The target was a DUF366 domain-containing protein from the bacterial candidate phyla, possibly a single domain of a longer chain.

Target sequence: MKYFLAKQQITYTGEQLRSNFAYTHFGVVGDSIVAFCGPCDVKVEAMVDIEDVKDGSRIYSENMLHFIVEHYDTDLEKNVLRQVLLCNIIKDLLNNMIRGSVVRRVGTDLYDGDAKLSVSVATVTPISSLIHYGINISSANTPVKAKGLEDYSIDPLEFADLVMKEYVQDLEGIHNARCKVKWVK

Starting binder, a 67-residue minibinder with three helices: QELTPEQEKAIFYHRALAAADDRGDAEALREAFSKIFQLTGEEFYKEIYTEEEREAFEKRLAELEAQ

Modelled complex:
């Protein structure tokens, strides 16, 4: 699979979470993980929490590091496992870079104490499996208690490169682990 | 839920495209793009592909054919 770091700012609205996004926007062919920075502005109808829809509220973050992952398969359970893997990669990288911090995973999200660091969703299209994983860069003006990469003095583009390389490497390792085992009875 | 034959065909060509790109096989790459582009014009595949995606595949196919 391939990876791509977009240097141009892009607002994530949820419209990017569609098949062939990496191809149509960056020319990336096949299974991919792509990263970009920008605001997060997701309309209420893109949320799973129906209670938040009543007031027409939107999710907004001033600056977030976004990952879009696409695999050309339609297995939602496998894709949720990939979402958990990506979450754990990010957790491990953050904990290696942050002295005295304990970043913990809760489901598919990351926390430092009660401060939320992330948002994500795993879904499928007719031809592919998709993940959006967002890590806060800025924690300003968020509706919940949050922290971001700026609070830890982490460069978002450097961090994105590390995350994507680890994800690609781990996918290759999973493939190799599958291919080297014998059938058992 | 099982995949339709149309979904299976589209997935097959996207995987073929990826494999051709990974090995640097220019002829196979052009063929896979041509097959995907053909699908994007068929009535049932309008549920799978947008006009924007069709235009992106057309542009890439034209670039490959000009080489």
């Amino acid at each position: 699979m391939k990876y791509f770091l977009a240097k141009q700012q892009i607002t994530y609205t949820g419209e990017q979470l569609r098949s062939n996004f990496a191809y149509t926007h960056f020319g990336v062919v096949g299974d991919s993980i792509v990263a970009f920075c920008g605001p997060c502005d997701v309309k209420v109808e893109a949320m799973v929490d129906i209670e938040d829809v009543k007031d027409g509220s939107r999710i907004y973050s001033e600056n977030m590091l976004h990952f879009i992952v696409e695999h050309y398969d339609t297995d939602l359970e496998k894709n949720v496992l990939r979402q958990v893997l990506l979450c754990n990669i990010i957790k491990d990288l953050l904990n290696n870079m942050i002295r005295g911090s304990v970043v913990r995973r809760v489901g598919t999200d990351l926390y430092d104490g009660d401060a939320k660091l992330s948002v994500s969703v795993a879904t499928v299209t007719p031809i592919s499996s998709l993940i959006h994983y967002g890590i806060n860069i800025s924690s300003a003006n968020t509706p919940v208690k949050a922290k971001g990469l700026e609070d830890y003095s982490i460069d978002p583009l450097e961090f994105a490169d590390l995350v994507m390389k680890e994800y690609v490497q781990d996918l290759e390792g999973i493939h190799n682990a599958r291919c080297k085992v014998k059938w058992v009875k | 839920q099982e995949l339709t034959p149309e979904q299976e065909k589209a997935i097959f060509y996207h995987r073929a495209l990826a494999a051709a790109d990974d090995r640097g096989d220019a002829e196979a790459l052009r063929e896979a793009f041509s097959k995907i582009f053909q699908l994007t014009g068929e009535e049932f595949y309008k549920e799978i592909y947008t006009e924007e995606e069709r235009e992106a595949f057309e542009k890439r196919l034209a670039e490959l054919e000009a080489q």

The site consisted mostly of loops, which presented Asn20, Val29, Tyr72, Thr74, Pro126 and Ile127, with Lys2 on a strand and Tyr23 on a helix. All structures and binding outcomes described here were predicted by computation, and none was measured.

## Design 1: Helix 1 and the loop

The binder edits Ile11→Ala, Leu17→Ala, Asp21→Leu and Ile48→Tyr greatly reduced predicted binding. Ile11 and the loop residue Ile48 had rested against target Ile127, Leu17 had covered target Val29, and Asp21 had formed a salt bridge with target Lys2. The variant could not be placed reliably, perhaps because it gave up both nonpolar contacts and a charge pair.

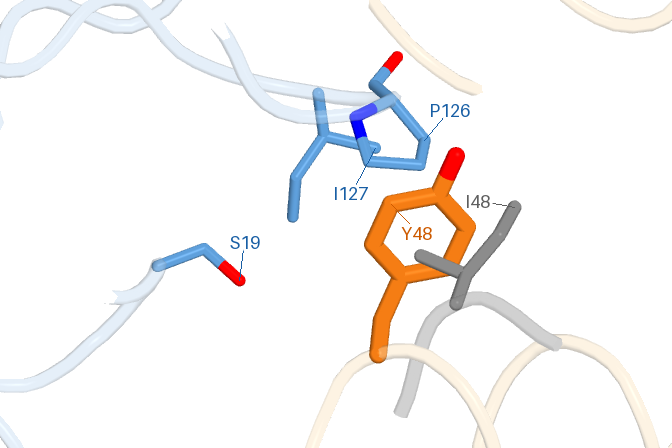
Ile48→Tyr overlaid on the earlier pose near target Ser19, Pro126 and Ile127, with the old side chain gray, the new one orange and target residues blue. Dashes in these pictures mark polar contacts in a single prediction; only those that persist from model to model count as bonds in the text.

## Design 2: Positions 33 and 58

Phe33→Tyr with Glu58→Gln was computed to be strongly unfavorable against the starting design. Phe33, in helix 2, had lain against target Tyr23, while Glu58, in helix 3, had no stable partner. No dependable binding arrangement emerged, and the contacts did not explain so large a loss from such mild edits.

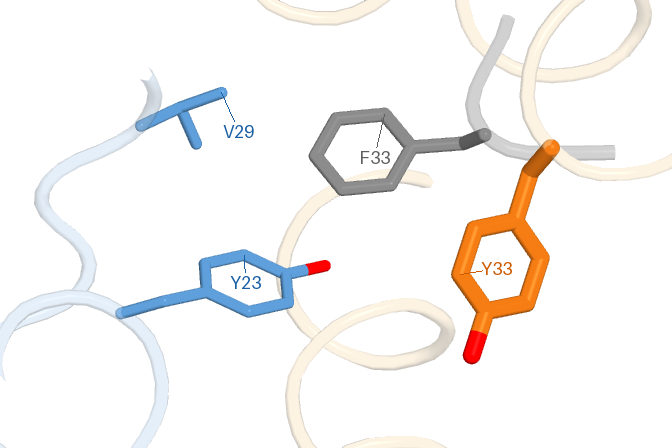
Phe33→Tyr beside target Tyr23 and Val29.

## Design 3: Three acids and an alanine

With Asp22→Trp, Glu52→Ala, Glu53→Lys and Ala56→Leu, predicted binding fell far below that of the start. Asp22 had paired with target Lys2, Glu53 had hydrogen-bonded to target Asn20, and the Ala56 backbone to target Tyr23. The new interface was uncertain, but lost negative charge and added bulk were both plausible causes.

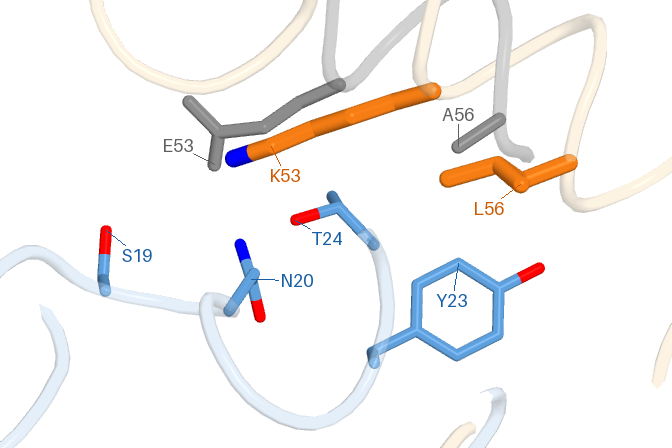
Glu53→Lys and Ala56→Leu on the earlier pose, with target Asn20, Tyr23 and Thr24.

## Design 4: The loop and helix 3

Together, Ile48→Glu, Thr50→Ser, Phe57→Leu and Arg60→Tyr sharply reduced predicted binding. Ile48 had covered target Pro126 and Ile127, and Phe57 had met target Tyr23; the other two made only glancing contacts. A carboxylate beside a nonpolar patch may have been costly, although the variant's placement was too doubtful to tell.

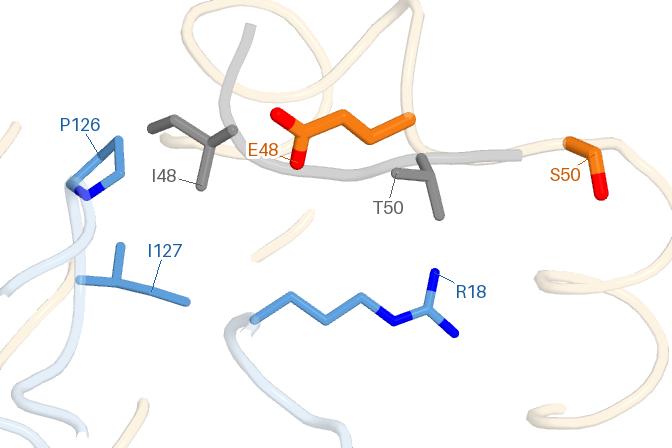
Ile48→Glu and Thr50→Ser on the earlier pose, with target Arg18, Pro126 and Ile127.

## Design 5: Helices 1 and 2

The combination of Gln7→Phe, Ile11→Phe, Arg15→Glu and Phe33→Tyr was computed to be highly unfavorable. Gln7 and Arg15 had hydrogen-bonded to the target backbone at Pro126 and Tyr72, respectively. Neither replacement side chain normally donates a hydrogen bond, which may partly explain why no convincing complex appeared.

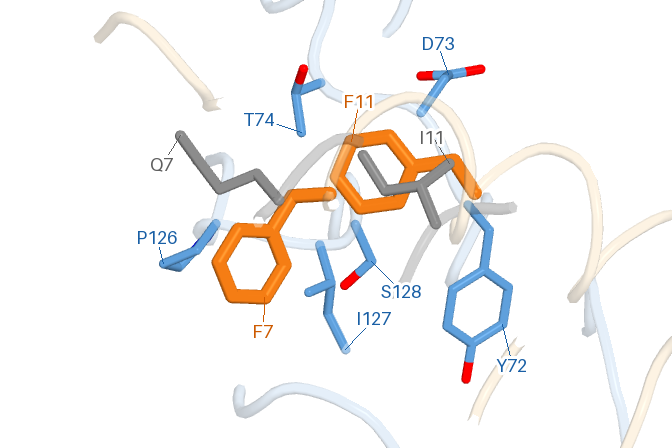
Ile11→Phe and Gln7→Phe near target Tyr72, Thr74, Pro126 and Ile127.

## Design 6: Two loop residues

Predicted binding was much reduced by Tyr45→Phe and Ile48→Leu. Only Ile48 had consistently engaged the target, at Pro126 and Ile127. Removing a hydroxyl and moving a methyl branch left the binder without a well-defined position, for reasons the contacts did not reveal.

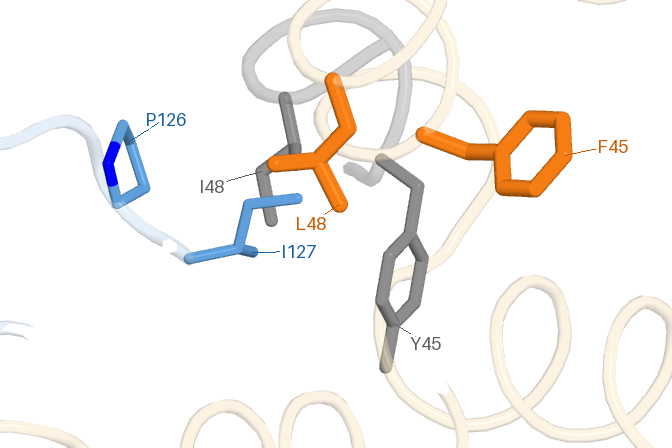
Ile48→Leu and Tyr45→Phe beside target Pro126 and Ile127.

## Design 7: Position 15 and helix 3

Arg15→Leu, Glu52→Pro, Glu53→Asp and Ala56→Pro were computed to be very unfavorable as a set. Arg15, Glu53 and Ala56 had all made hydrogen bonds to the target, and no trustworthy interface replaced them. Proline lacks the amide hydrogen that a helix uses, so the two prolines may also have distorted helix 3.

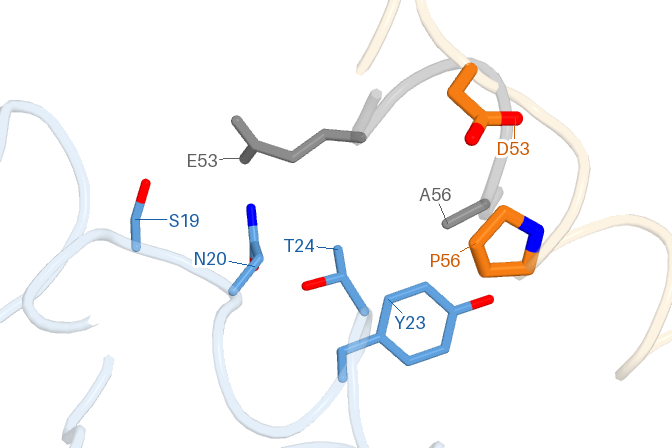
Glu53→Asp and Ala56→Pro on the earlier pose, with target Asn20, Tyr23 and Thr24.

## Design 8: Four polar side chains

After Gln7→Glu, Asp21→Thr, Tyr49→Phe and Glu53→His, predicted binding dropped steeply. Threonine could not keep the salt bridge to target Lys2, and glutamate was probably a poor substitute in the hydrogen bond to the target's Pro126 backbone. The new contacts were unresolved, and no single edit could be blamed.

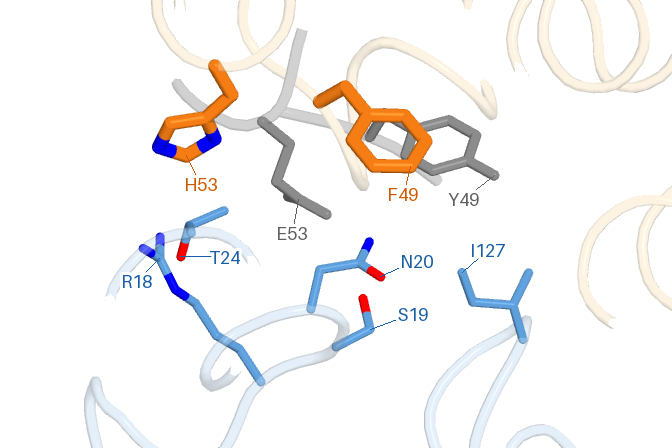
Glu53→His and Tyr49→Phe on the earlier pose, with target Arg18, Asn20, Thr24 and Ile127.

## Design 9: Edits across the binder

Arg15→His, Thr40→Gly, Ile48→Val and Phe57→Arg greatly reduced predicted binding. Histidine may have been too short to reach the target's Tyr72 backbone, and arginine put a charge where a ring had met target Tyr23. Glycine could also have loosened helix 2. No clear binding mode remained to distinguish these possibilities.

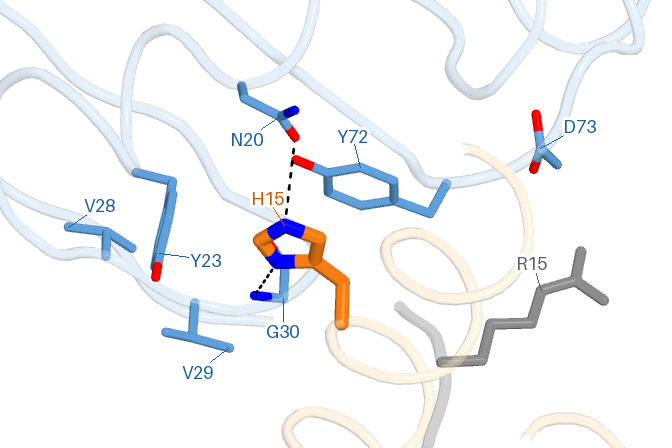
Arg15→His with target residues including Val29, Gly30, Tyr72 and Asp73.

## Design 10: Two aromatic exchanges

The pair Phe33→Tyr and Tyr45→Phe was computed to be strongly unfavorable, leaving the start as the best design so far. One hydroxyl was added beside target Tyr23, and another was removed from a residue with no lasting target contact. The binder's placement became unreliable, without an evident cause at the interface.

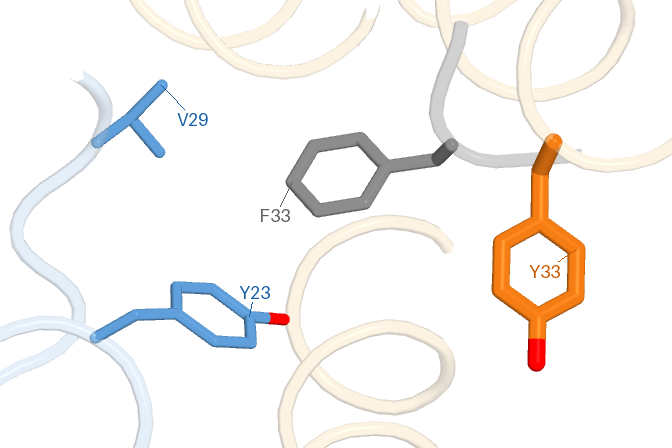
Phe33→Tyr on the earlier pose, with target Tyr23 and Val29.

## Design 11: Tyrosines and methionines

With His14→Tyr, Leu17→Met, Ile48→Met and Glu53→Tyr, predicted binding was heavily reduced. Tyr14 kept the contact with target Tyr72, reached Ile127 and hydrogen-bonded to Asn20. Tyr53 lost its hydrogen bond but spread over target Asn20, Tyr23 and Thr24, while the binder's Phe57 backbone gained a hydrogen bond to Tyr23. Met17 stayed against target Val29.

The losses apparently outweighed these gains. Binder residues 7 and 48 no longer nestled against target Pro126, Phe33 left target Tyr23, and Tyr49 left target Ile127.

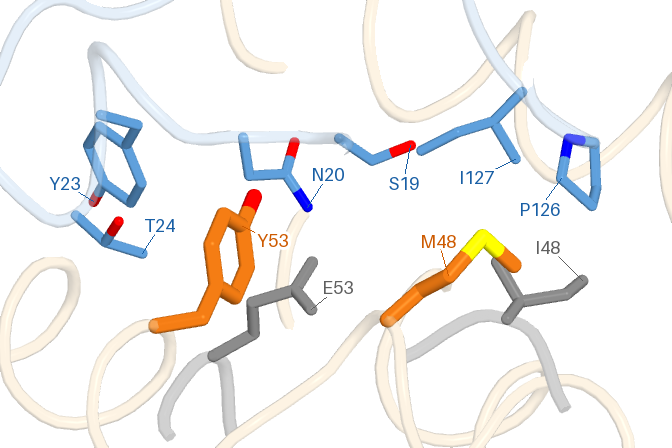
Glu53→Tyr and Ile48→Met with target Asn20, Tyr23, Thr24, Pro126 and Ile127.

## Design 12: Positions 26 and 53

Ala26→Ile with Glu53→Asp improved predicted binding, and both edits were carried forward in the new best design so far. The shorter acid stayed against target Asn20 but moved its hydrogen bond to target Thr24, possibly letting helix 3 sit more snugly. Ile26, in helix 2, made no regular target contact, though an effect on the binder's fold could not be excluded.

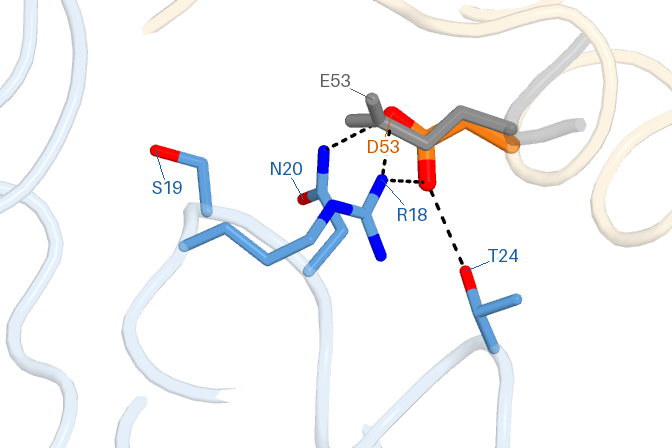
Glu53→Asp among target Arg18, Ser19, Asn20 and Thr24.

## Design 13: Positions 33 and 48

Added to design 12, Phe33→Tyr and Ile48→Leu were computed to be unfavorable. Both residues kept their target partners, Tyr23 for the first and Pro126 and Ile127 for the second. However, binder Ala56 lost its contact with target Thr24, suggesting a small shift of helix 3.

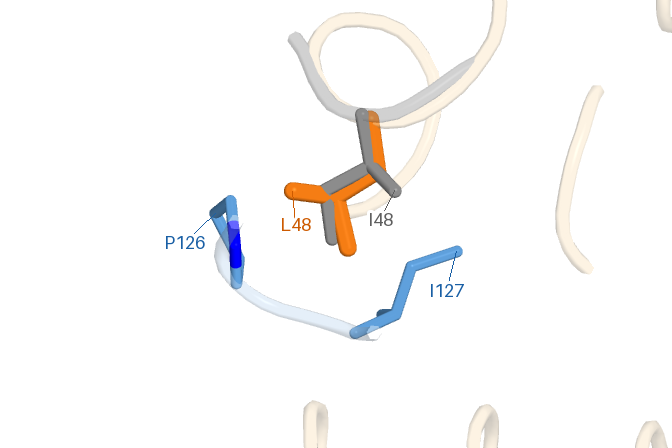
Ile48→Leu beside target Pro126 and Ile127.

## Design 14: Positions 11 and 18

Ile11→Asn and Ala18→Ile reduced predicted binding far below that of design 12. Ile11 had made a nonpolar contact with target Ile127, and Ala18 had just grazed target Val29 and Gly30. A polar amide at the first position or crowding at the second could explain the lack of a credible complex.

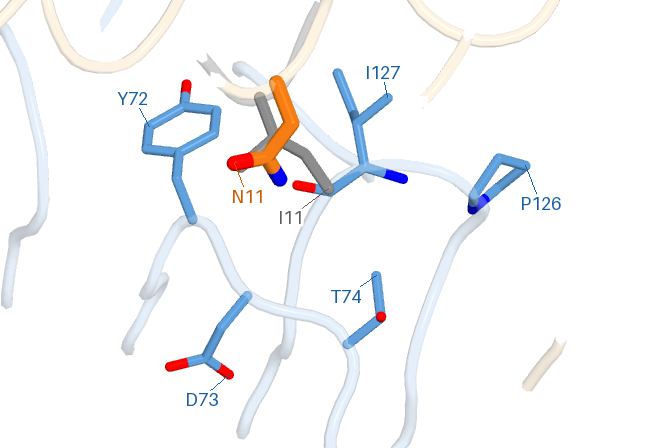
Ile11→Asn on the earlier pose, with target Tyr72, Thr74, Pro126 and Ile127.

## Design 15: Positions 11 and 60

The edits Ile11→Val and Arg60→Met were computed to be unfavorable relative to the best design so far. Val11 still met target Ile127, and Met60, like the arginine, only brushed target Tyr23. The partners were unchanged, but the smaller valine may have filled its space less completely.

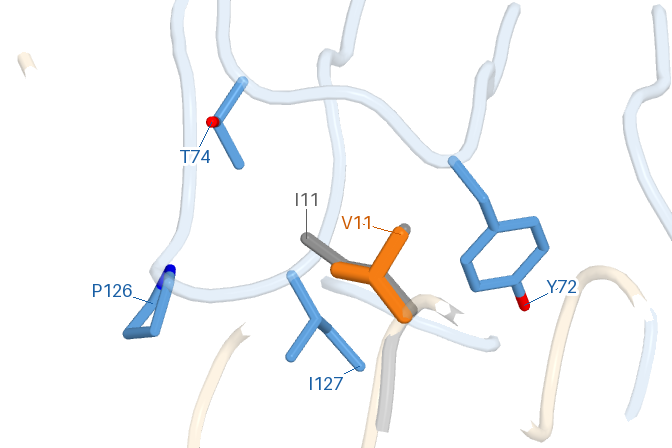
Ile11→Val near target Tyr72, Thr74, Pro126 and Ile127.

## Design 16: Two helices and the loop

Ile26→Val, Phe33→Tyr, Ile48→His and Ala62→Arg reduced predicted binding, so design 12 was retained. Positions 26 and 62 stayed out of regular contact, and Tyr33 remained against target Tyr23. His48 touched target Pro126 but lost Ile127, suggesting that a polar ring suited this patch less well than an aliphatic chain.

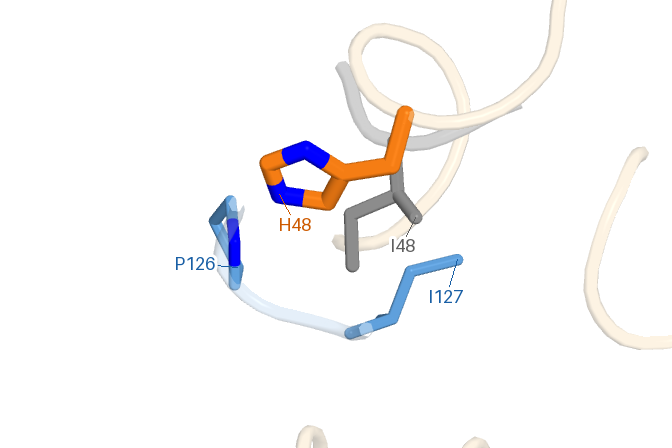
Ile48→His beside target Pro126 and Ile127.

## Design 17: Three aromatics and a leucine

Tyr13→Trp, Phe33→Tyr, Tyr45→Phe and Ile48→Leu improved predicted binding over design 12, and all four were kept. Phe45 gained a light contact with target Ile127, Leu48 held that residue but left target Pro126, and Tyr33 stayed against target Tyr23. Trp13, in helix 1, had no consistent target partner.

Only Trp13 and Phe45 separated this binder from design 13, so one or both made the difference, perhaps through packing within the binder. Phe45 had also appeared in the unfavorable designs 6 and 10, which suggested that any benefit depended on the surrounding sequence.

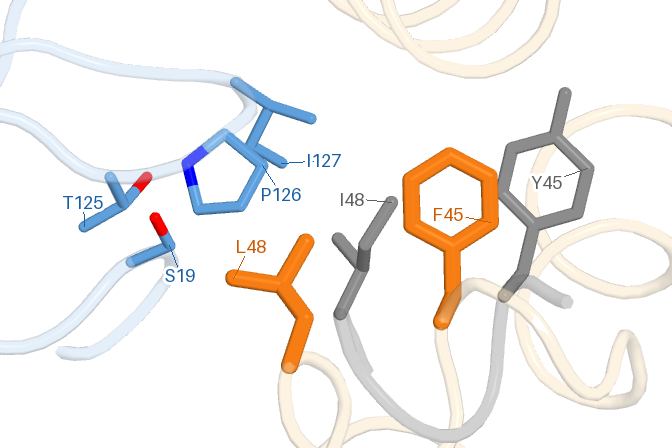
Ile48→Leu and Tyr45→Phe with target Ser19, Thr125, Pro126 and Ile127.

## The resulting interface

Design 17 was the best overall, with a confidently modelled interface and predicted binding far above that of the start. It carried Tyr13→Trp, Ala26→Ile, Phe33→Tyr, Tyr45→Phe, Ile48→Leu and Glu53→Asp.

Final sequence: QELTPEQEKAIFWHRALAAADDRGDIEALREAYSKIFQLTGEEFFKELYTEEDREAFEKRLAELEAQ

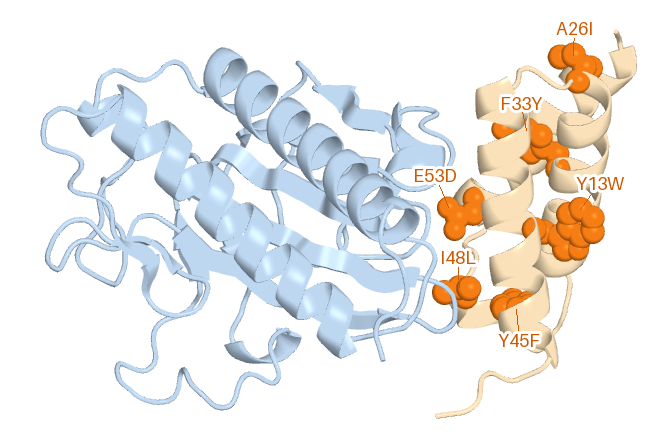
The final complex, with the target pale blue, the binder pale orange and side chains that differ from the start as orange spheres.

The predictions favored nonpolar cover for target Ile127, supplied by isoleucine at binder position 11, a branched aliphatic residue at 48 and the ring of Tyr49. Around target Tyr23 they favored aromatic residues at binder positions 33 and 57, with a small alanine at 56 contributing a backbone hydrogen bond. Binder Leu3, His14 and Leu17 covered target Thr74, Tyr72 and Val29, respectively.

The favored polar contacts were hydrogen bonds from binder Gln7 and Arg15 to the target backbone, and acids at 21 and 22 facing target Lys2. In the final design, the short acid Asp53 hydrogen-bonded to target Thr24 and formed a salt bridge with target Arg18.

Because edits came in groups, these preferences remained inferences. The predictions disfavored designs that made position 11 smaller or polar, put polar or charged residues at 48, removed the ring at 57, placed prolines in helix 3, or gave up the acids and hydrogen-bond donors that helix 1 presented to the target.